An aspartate, set between a proline and a glycine in a short loop, is the landmark of this site on a ketosteroid isomerase-related protein from Lentzea. The binder is a nanobody. Its structures and binding effects, however believable, are computed and have not been measured.

Target sequence: MTTPQANAHLARTMYRHFTENDVEGVVRLLAEDYELTDMATGESIRGHDGFRDWMRRSRAGLPDAVAEVMALHQDGDVVVAEVRNHGTHTGTLTMPDGTVYPATGRRLDVRGCEVLRFRAGRIVSCTVYYDALSMAHQLGI

Starting nanobody, numbered sequentially along the chain: QLQLVESGGGLVQAGGSMRLSCAASRNIIFRPIGWHRQAPGKQRELVAKIAGKRIDYADSVKGRFTISRDNTKNTVYLQMNSLKVEDTAVYYCAAKKNPDGSLYWGQGTQVTVSS

Here is the predicted structure of the unmutated complex.
């Protein structure tokens, strides 16, 4: 660690790449054994290809999605991000199990908390917390 | 791993009613989930399915059975009215697992409709 905020800077860069739909920009920040766990659905995705698939599905559903960083809290190799995810459901949203939710045209605007764990300047895991009932209600699902 | 536990089965007279419950070990908000049944000597068949706000019923139960979901309790219900002897079966709760169509299954609950 060369600076006290190196991991927080990398986290902010990752969210910028996500908002810009720069999939490979995010992947370059991820460890080979990266794991994302969605605590609302219980789904886990693994590795770079798992992340590519997850991001592709999310972006297809909400092409204008923004992951807005509201706050970052770093403690060593852990960064907790308070994130506002917002966009419009104008595409087909496909869940990890293959379930399809056709476009509704409705706005999504949900706050969440994401716990990022780092190892040697790479993101090893992300645990995602959000109010799934609020999200389902907003999207009319 | 998603675990599904059915309850509410038993013996009921024809024309009667019964409510089945399926408790899930984690939330099922975005996951298609429903009920299947298997009568002796027959293939397992879909009875009712709920995915988001979309509900599908088998033709043989339309108008008599109602599926509902309480996302705050991670529970899916099957209200069965106007029961017939031919509704006798083991009823299984099932939830979509993978894109290939595989399902998580409960262990089943017996429903017996007597004449």
């Amino acid at each position: 660690m060369t600076t006290p905020q190196a991991n927080a800077h990398l986290a902010r860069t990752m969210y910028r790449h996500f908002t810009e739909n720069d999939v490979e920009g995010v992947v370059r920040l991820l460890a080979e054994d990266y794991e994302l766990t969605d605590m609302a659905t219980g789904e886990s995705i693994r590795g770079h290809d798992g992340f590519r698939d997850w991001m592709r599905r999310s972006r297809a559903g909400l092409p204008d999605a923004v992951a807005e960083v509201m706050a970052l809290h770093q403690d060593g190799d852990v960064v907790v991000a308070e994130v506002r995810n917002h966009g419009t459901h104008t595409g087909t949203l496909t869940m990890p199990d293959g379930t399809v939710y056709p476009a509704t045209g409705r706005r999504l605007d949900v706050r969440g908390c994401e716990v990022l764990r780092f190892r040697a300047g790479r993101i090893v895991s992300c645990t995602v917390y959000y109010d799934a009932l609020s999200m389902a209600h907003q999207l009319g699902i | 791993q998603l675990q599904l536990v059915e309850s509410g089965g038993g013996l009921v007279q024809a024309g009667g009613s019964m409510r089945l419950s399926c408790a899930a070990s984690r939330n099922i908000i975005f996951r298609p989930i429903g009920w299947h049944r298997q009568a002796p000597g027959k293939q397992r068949e879909l009875v009712a399915k709920i995915a988001g706000k979309r509900i599908d019923y088998a033709d043989s139960v339309k108008g008599r059975f109602t599926i509902s979901r309480d996302n705050t309790k991670n529970t899916v219900y099957l209200q069965m009215n106007s029961l017939k002897v031919e509704d006798t079966a083991v009823y299984y709760c099932a939830a979509k697992k993978n894109p290939d169509g595989s399902l998580y299954w409960g262990q089943g609950t017996q429903v017996t409709v007597s004449s």

At the start, the binder's CDR3 meets that aspartate, target Asp97, through Lys96 and Pro99. In CDR1, Ile29 and Phe30 lie against a hydrophobic patch, while Arg31 pairs with target Glu43. Each trial mutates the best design so far, called the incumbent, and is compared with it. Mutations always refer to the binder.

Trial 1 makes A51V in CDR2, where alanine has no lasting contact with the target. The mutation is expected to help, and it enters the incumbent. Valine just grazes target Thr99, so its extra bulk may fill a little space at the interface.

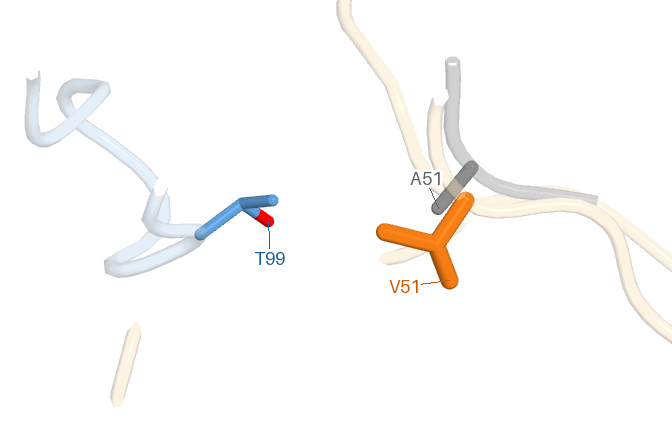
A51V beside target Thr99, with the old side chain in gray, the new one in orange and target residues in blue. Only one of the repeated predictions is pictured each time, with dashes for its possible hydrogen bonds; the description keeps to bonds found in a majority of the models.

Trial 2 tests K96L in CDR3, replacing a lysine that rests on target Asp97 and hydrogen-bonds to its backbone. This is predicted to be severely damaging. No reliable bound arrangement emerges. Leucine cannot donate that hydrogen bond, and in this setting apparently nothing makes up for it.

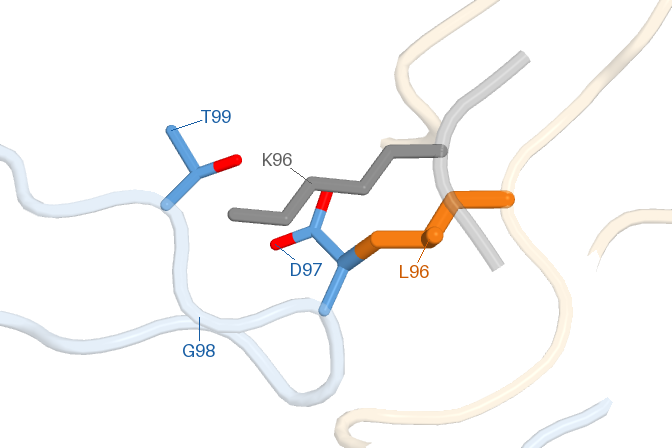
K96L with target Asp97, Gly98 and Thr99.

Trial 3 combines N98H/P99H in CDR3. The asparagine brushes target Asp97, and the proline lies against target Asp97 and Gly98. The pair is expected to hurt. Binder His98 gains contact with target Thr41 and a backbone hydrogen bond with Asp97, but binder His99 only skims target Pro96, and binder Phe30 trades target Met95 for Ala132. The new contacts may come at the cost of a poorer overall fit.

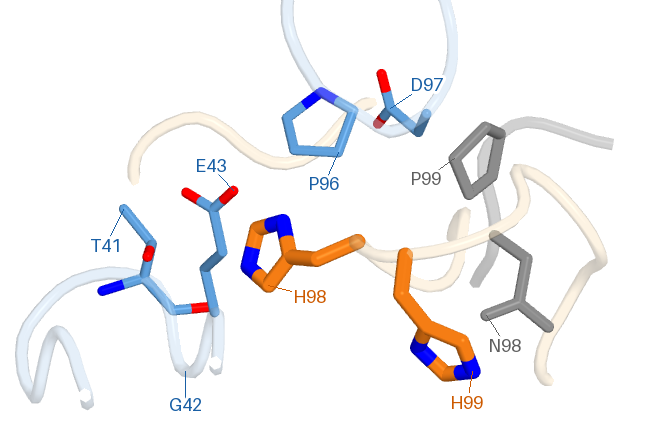
N98H/P99H near target Thr41, Pro96 and Asp97, with the old binder laid onto the new pose.

Trial 4, K96R/N98G, changes the lysine bonded to target Asp97 and the asparagine that brushes it. The pair is predicted to be tolerated, with no clear gain, so the incumbent stays. Arginine keeps the hydrogen bond and picks up target Gly98, which binder Pro99 releases. One long, positive donor plausibly stands in for another.

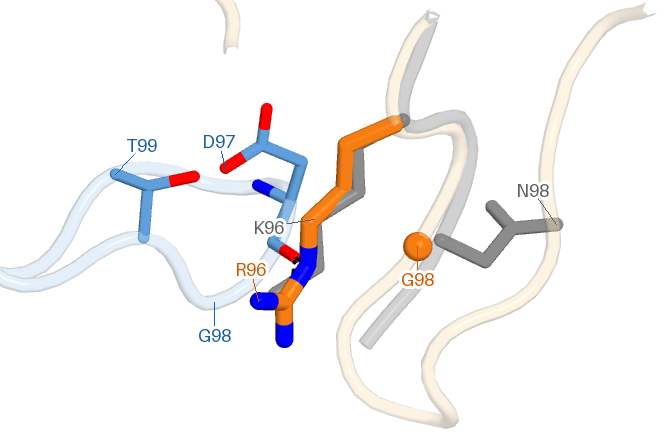
K96R/N98G alongside target Asp97, Gly98 and Thr99.

Trial 5 replaces two CDR1 arginines with R26Y/R31N. Arg26 lightly touches target Thr41 and Gly42, while Arg31 forms a salt bridge with target Glu43. The change is predicted to diminish binding sharply, and the model cannot place the binder with confidence. Losing the charge pair is a likely cause, though the two mutations are not separated here.

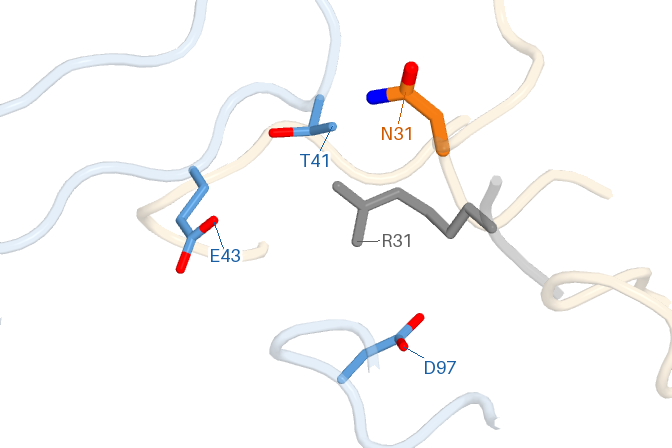
R31N with target Thr41, Glu43 and Asp97.

Trial 6 makes N27F/I29G in CDR1. Asn27 hydrogen-bonds to the backbone of target Ala40, and Ile29 sits on the target's helical Ala132 and Leu133. This is predicted to be damaging. The phenylalanine reaches Ala132, but the glycine merely grazes target Thr41. One new aromatic contact probably cannot repay both the hydrogen bond and the isoleucine's packing.

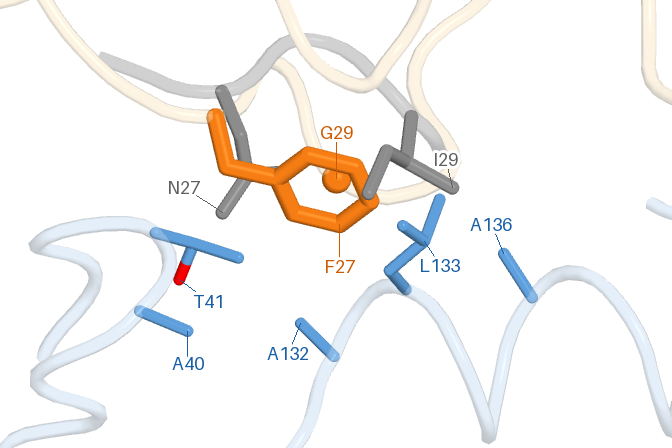
N27F/I29G among target Ala40, Thr41, Ala132 and Leu133.

Trial 7 introduces N98Y, at the asparagine that only brushes target Asp97. It is expected to hurt badly, and no dependable complex is found. So light a contact does not explain the size of the loss, although a bulky ring may be hard to accommodate here.

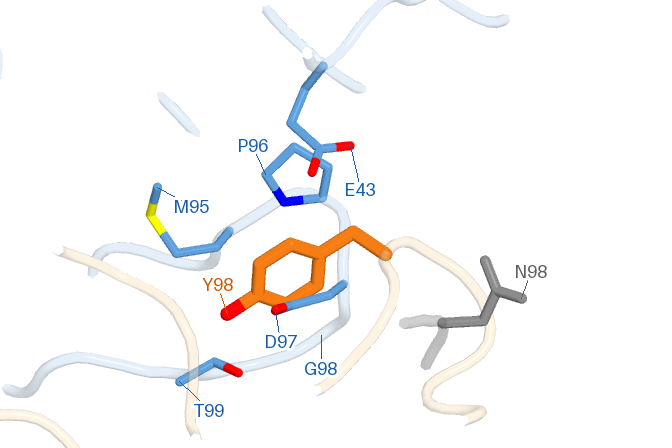
N98Y near target Pro96, Asp97 and Gly98, with the variant laid onto the earlier design's pose.

Trial 8, N27L/P99K, alters the asparagine bonded to target Ala40 and the proline lying on target Asp97 and Gly98. Predicted binding is essentially unchanged, and the incumbent remains. Leucine rests on Ala40, while the lysine contacts Asp97 and forms a backbone-to-backbone hydrogen bond with it. Binder Ile29 shifts from target Ala132 and Leu133 to Ala136. Gains and losses seem to cancel.

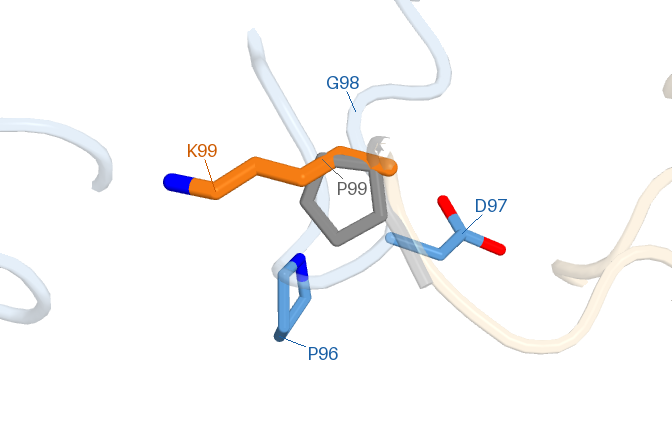
P99K beside target Pro96, Asp97 and Gly98.

Trial 9 spans CDR1 and CDR2 with P32A/V51Q. The proline presses on target Thr99, which the valine just reaches. The pair is predicted to boost binding and becomes the incumbent. Alanine hardly touches Thr99, but glutamine lies against target Thr99 and Tyr101 and hydrogen-bonds to the backbone of Val100. Binder Lys96 now bonds to the backbone of target Gly98, and binder Phe30 adds target Ala132. The binder may sit better along this target strand, though this trial cannot credit either mutation alone.

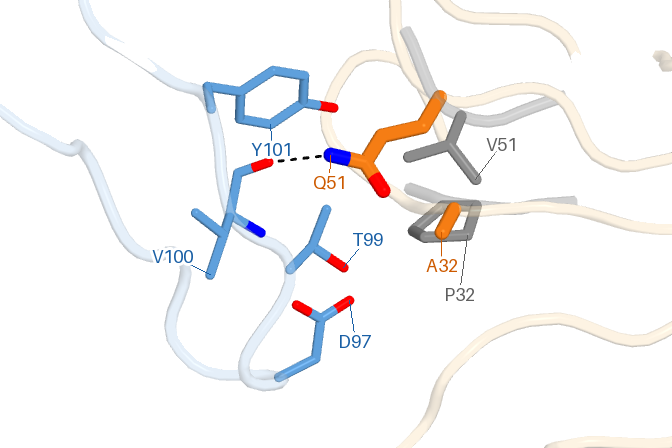
P32A/V51Q with target Thr99, Val100 and Tyr101.

Trial 10 tests F30M/K96Y. The phenylalanine nestles among target Thr41, Met95, Ala132, Met135, Ala136 and Ile141, with its backbone bonded to Tyr101; the lysine bonds to target Gly98. The result is predicted to be highly damaging, with no trustworthy pose. Flexible methionine may fill the hydrophobic patch less well than a flat ring, but the tyrosine could also be responsible.

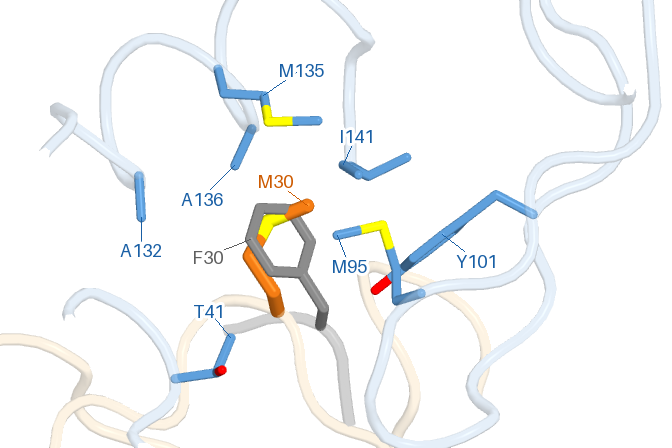
F30M amid target Thr41, Met95, Tyr101, Met135 and Ile141.

Trial 11 makes I29M, where isoleucine now touches target Ala132, Leu133 and Ala136. This is predicted to diminish binding. Methionine reaches the same residues, so the contacts do not explain the loss. A stiffer, branched side chain may simply suit the helix surface better.

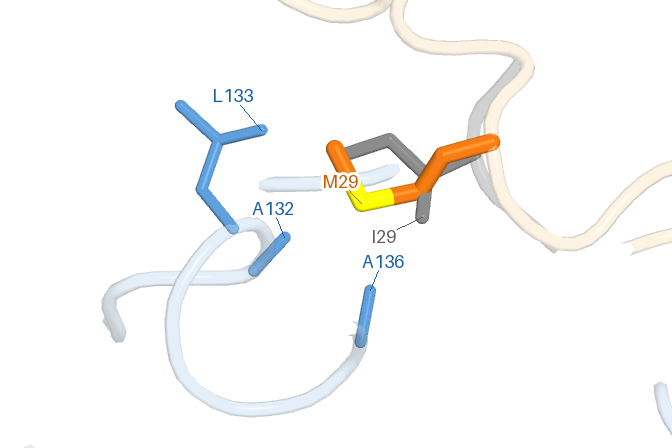
I29M against target Ala132, Leu133 and Ala136.

Trial 12, N27F/K96Y, replaces side chains that hydrogen-bond to the target backbone at Ala40 and Gly98, respectively. It is expected to hurt greatly, and the binder finds no convincing placement. Both positions exchange a polar donor for a large ring, which may disrupt those bonds and crowd the interface. Each mutation has appeared in another losing pair, but neither alone.

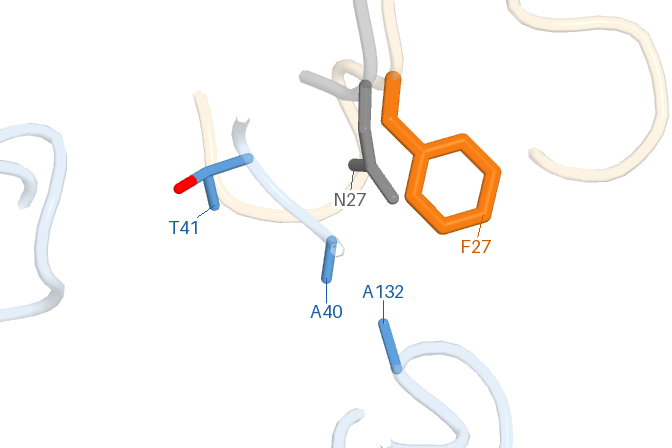
N27F near target Ala40, Thr41 and Ala132.

Trial 13 applies N98Y to the present incumbent, whose asparagine still skims target Asp97. The mutation is predicted to be damaging, though less drastically than in trial 7. Tyrosine settles on target Pro96 and Asp97, and binder Gly52 gains a backbone hydrogen bond to target Tyr101. However, binder Lys96 loses target Gly98 and binder Pro99 loses target Asp97, suggesting that the ring displaces its CDR3 neighbours.

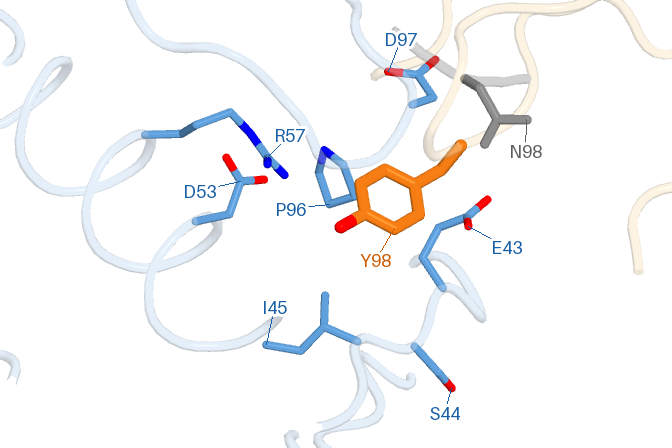
N98Y with target Glu43, Pro96 and Asp97, the old binder laid onto the new pose.

Trial 14 makes R31Y, at an arginine that now forms salt bridges with target Glu43 and Asp97. It is predicted to diminish binding steeply, leaving no well-defined complex. Together with trial 5, this suggests that the two carboxylates need a positive partner, which neither tyrosine nor asparagine supplies.

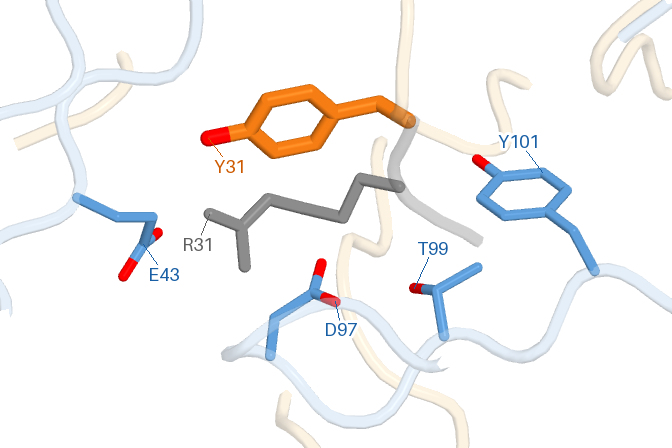
R31Y with target Glu43, Asp97, Thr99 and Tyr101.

Trial 15 pairs R26E/P99Y. The arginine grazes target Thr41 and Gly42, and the proline rests on target Asp97 and Gly98. This is expected to hurt severely. Glutamate makes no stable contact, and tyrosine only brushes target Pro96 and Asp97. Elsewhere, binder Arg31 loses its salt bridges and binder Lys96 its hydrogen bond. Negative charge near an acidic surface, added bulk in CDR3, or both may unseat the binder.

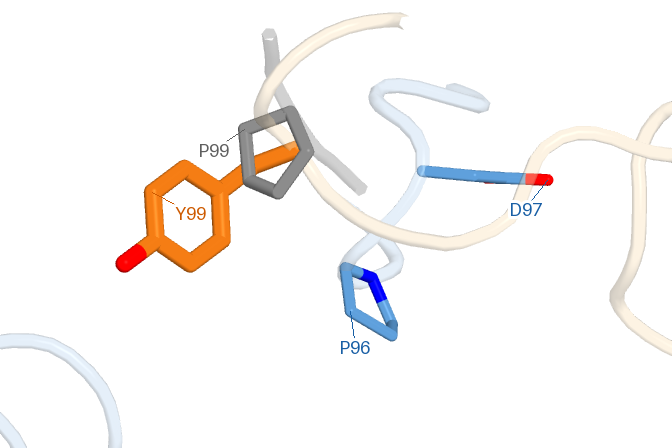
P99Y beside target Pro96 and Asp97, with the old binder laid onto the new pose.

Trial 16 tests G52M/P99Q. The CDR2 glycine lightly touches target Tyr101 and Ile141, while the proline lies on target Asp97 and Gly98. The pair is predicted to be very damaging, and the bound geometry becomes uncertain. There may be no room for methionine, or CDR3 may miss proline's rigidity.

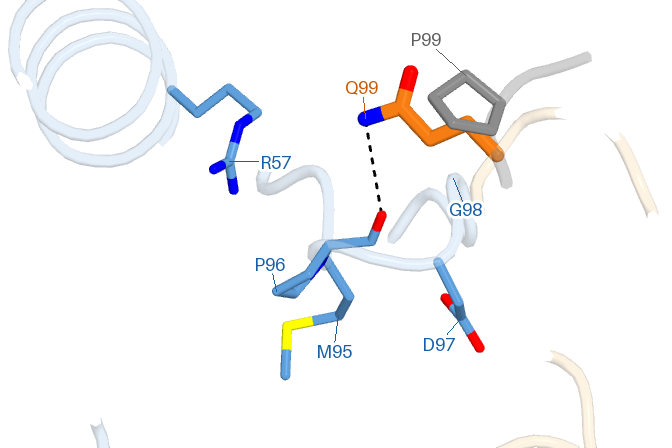
P99Q near target Met95, Pro96, Asp97 and Gly98.

Trial 17 makes Q51V/K96L. The glutamine contacts target Thr99 and Tyr101 and bonds to the Val100 backbone; the lysine bonds to target Gly98. The pair is predicted to be advantageous and becomes the incumbent. Valine rests on Tyr101, and leucine spreads over target Asp97, Gly98 and Thr99. Binder Ala32 gains a backbone hydrogen bond to target Thr99, while binder Arg26 and Arg31 settle against target Gly42 and Asp97, respectively.

This design differs from the trial 2 variant only by P32A, so alanine is what makes leucine acceptable here. Unlike proline, it has a backbone NH to donate, which may let the binder lie closer to the target strand. A mutation's value can depend on the residues around it.

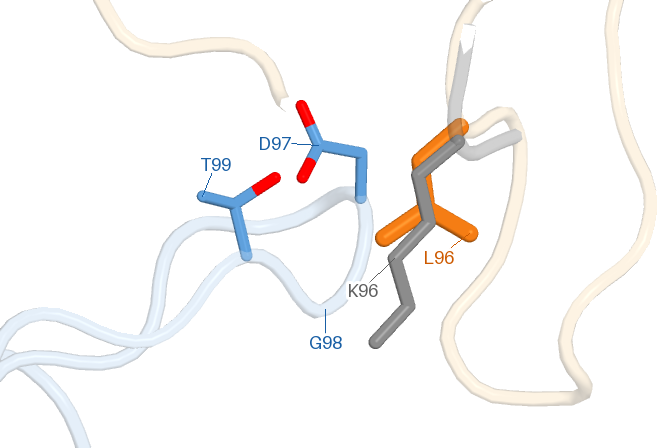
K96L against target Asp97, Gly98 and Thr99.

The best design overall carries P32A/A51V/K96L and is predicted to bind far better than the start.

Final sequence: QLQLVESGGGLVQAGGSMRLSCAASRNIIFRAIGWHRQAPGKQRELVAKIVGKRIDYADSVKGRFTISRDNTKNTVYLQMNSLKVEDTAVYYCAALKNPDGSLYWGQGTQVTVSS

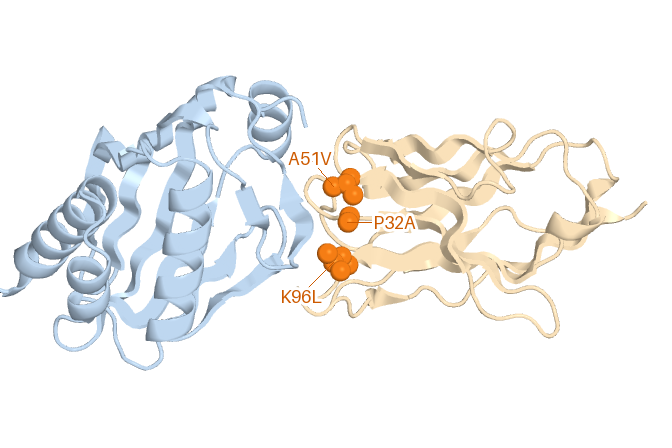
The final complex, with the target pale blue, the binder pale orange and side chains that differ from the start as orange spheres.

For this target, the predictions favor an interface built on the binder's CDR1: aromatic Phe30 and branched Ile29 on the hydrophobic patch, and positive Arg31 between target Glu43 and Asp97. Binder Asn27 bonds to target Ala40, though leucine is tolerated there in one pairing. Along the target stretch from Asp97 to Tyr101, they favor small binder Ala32 with its free backbone NH, hydrophobic Val51 and Leu96, and compact Pro99. When binder position 32 is proline, position 96 instead prefers lysine or arginine.

The predictions argue against removing the charge at binder position 31, putting methionine at 29, or placing tyrosine at 98. On the weaker evidence of paired mutations, they also discourage rings at 27, 96 and 99, an acid at 26, bulk at 52, and giving up the ring at 30.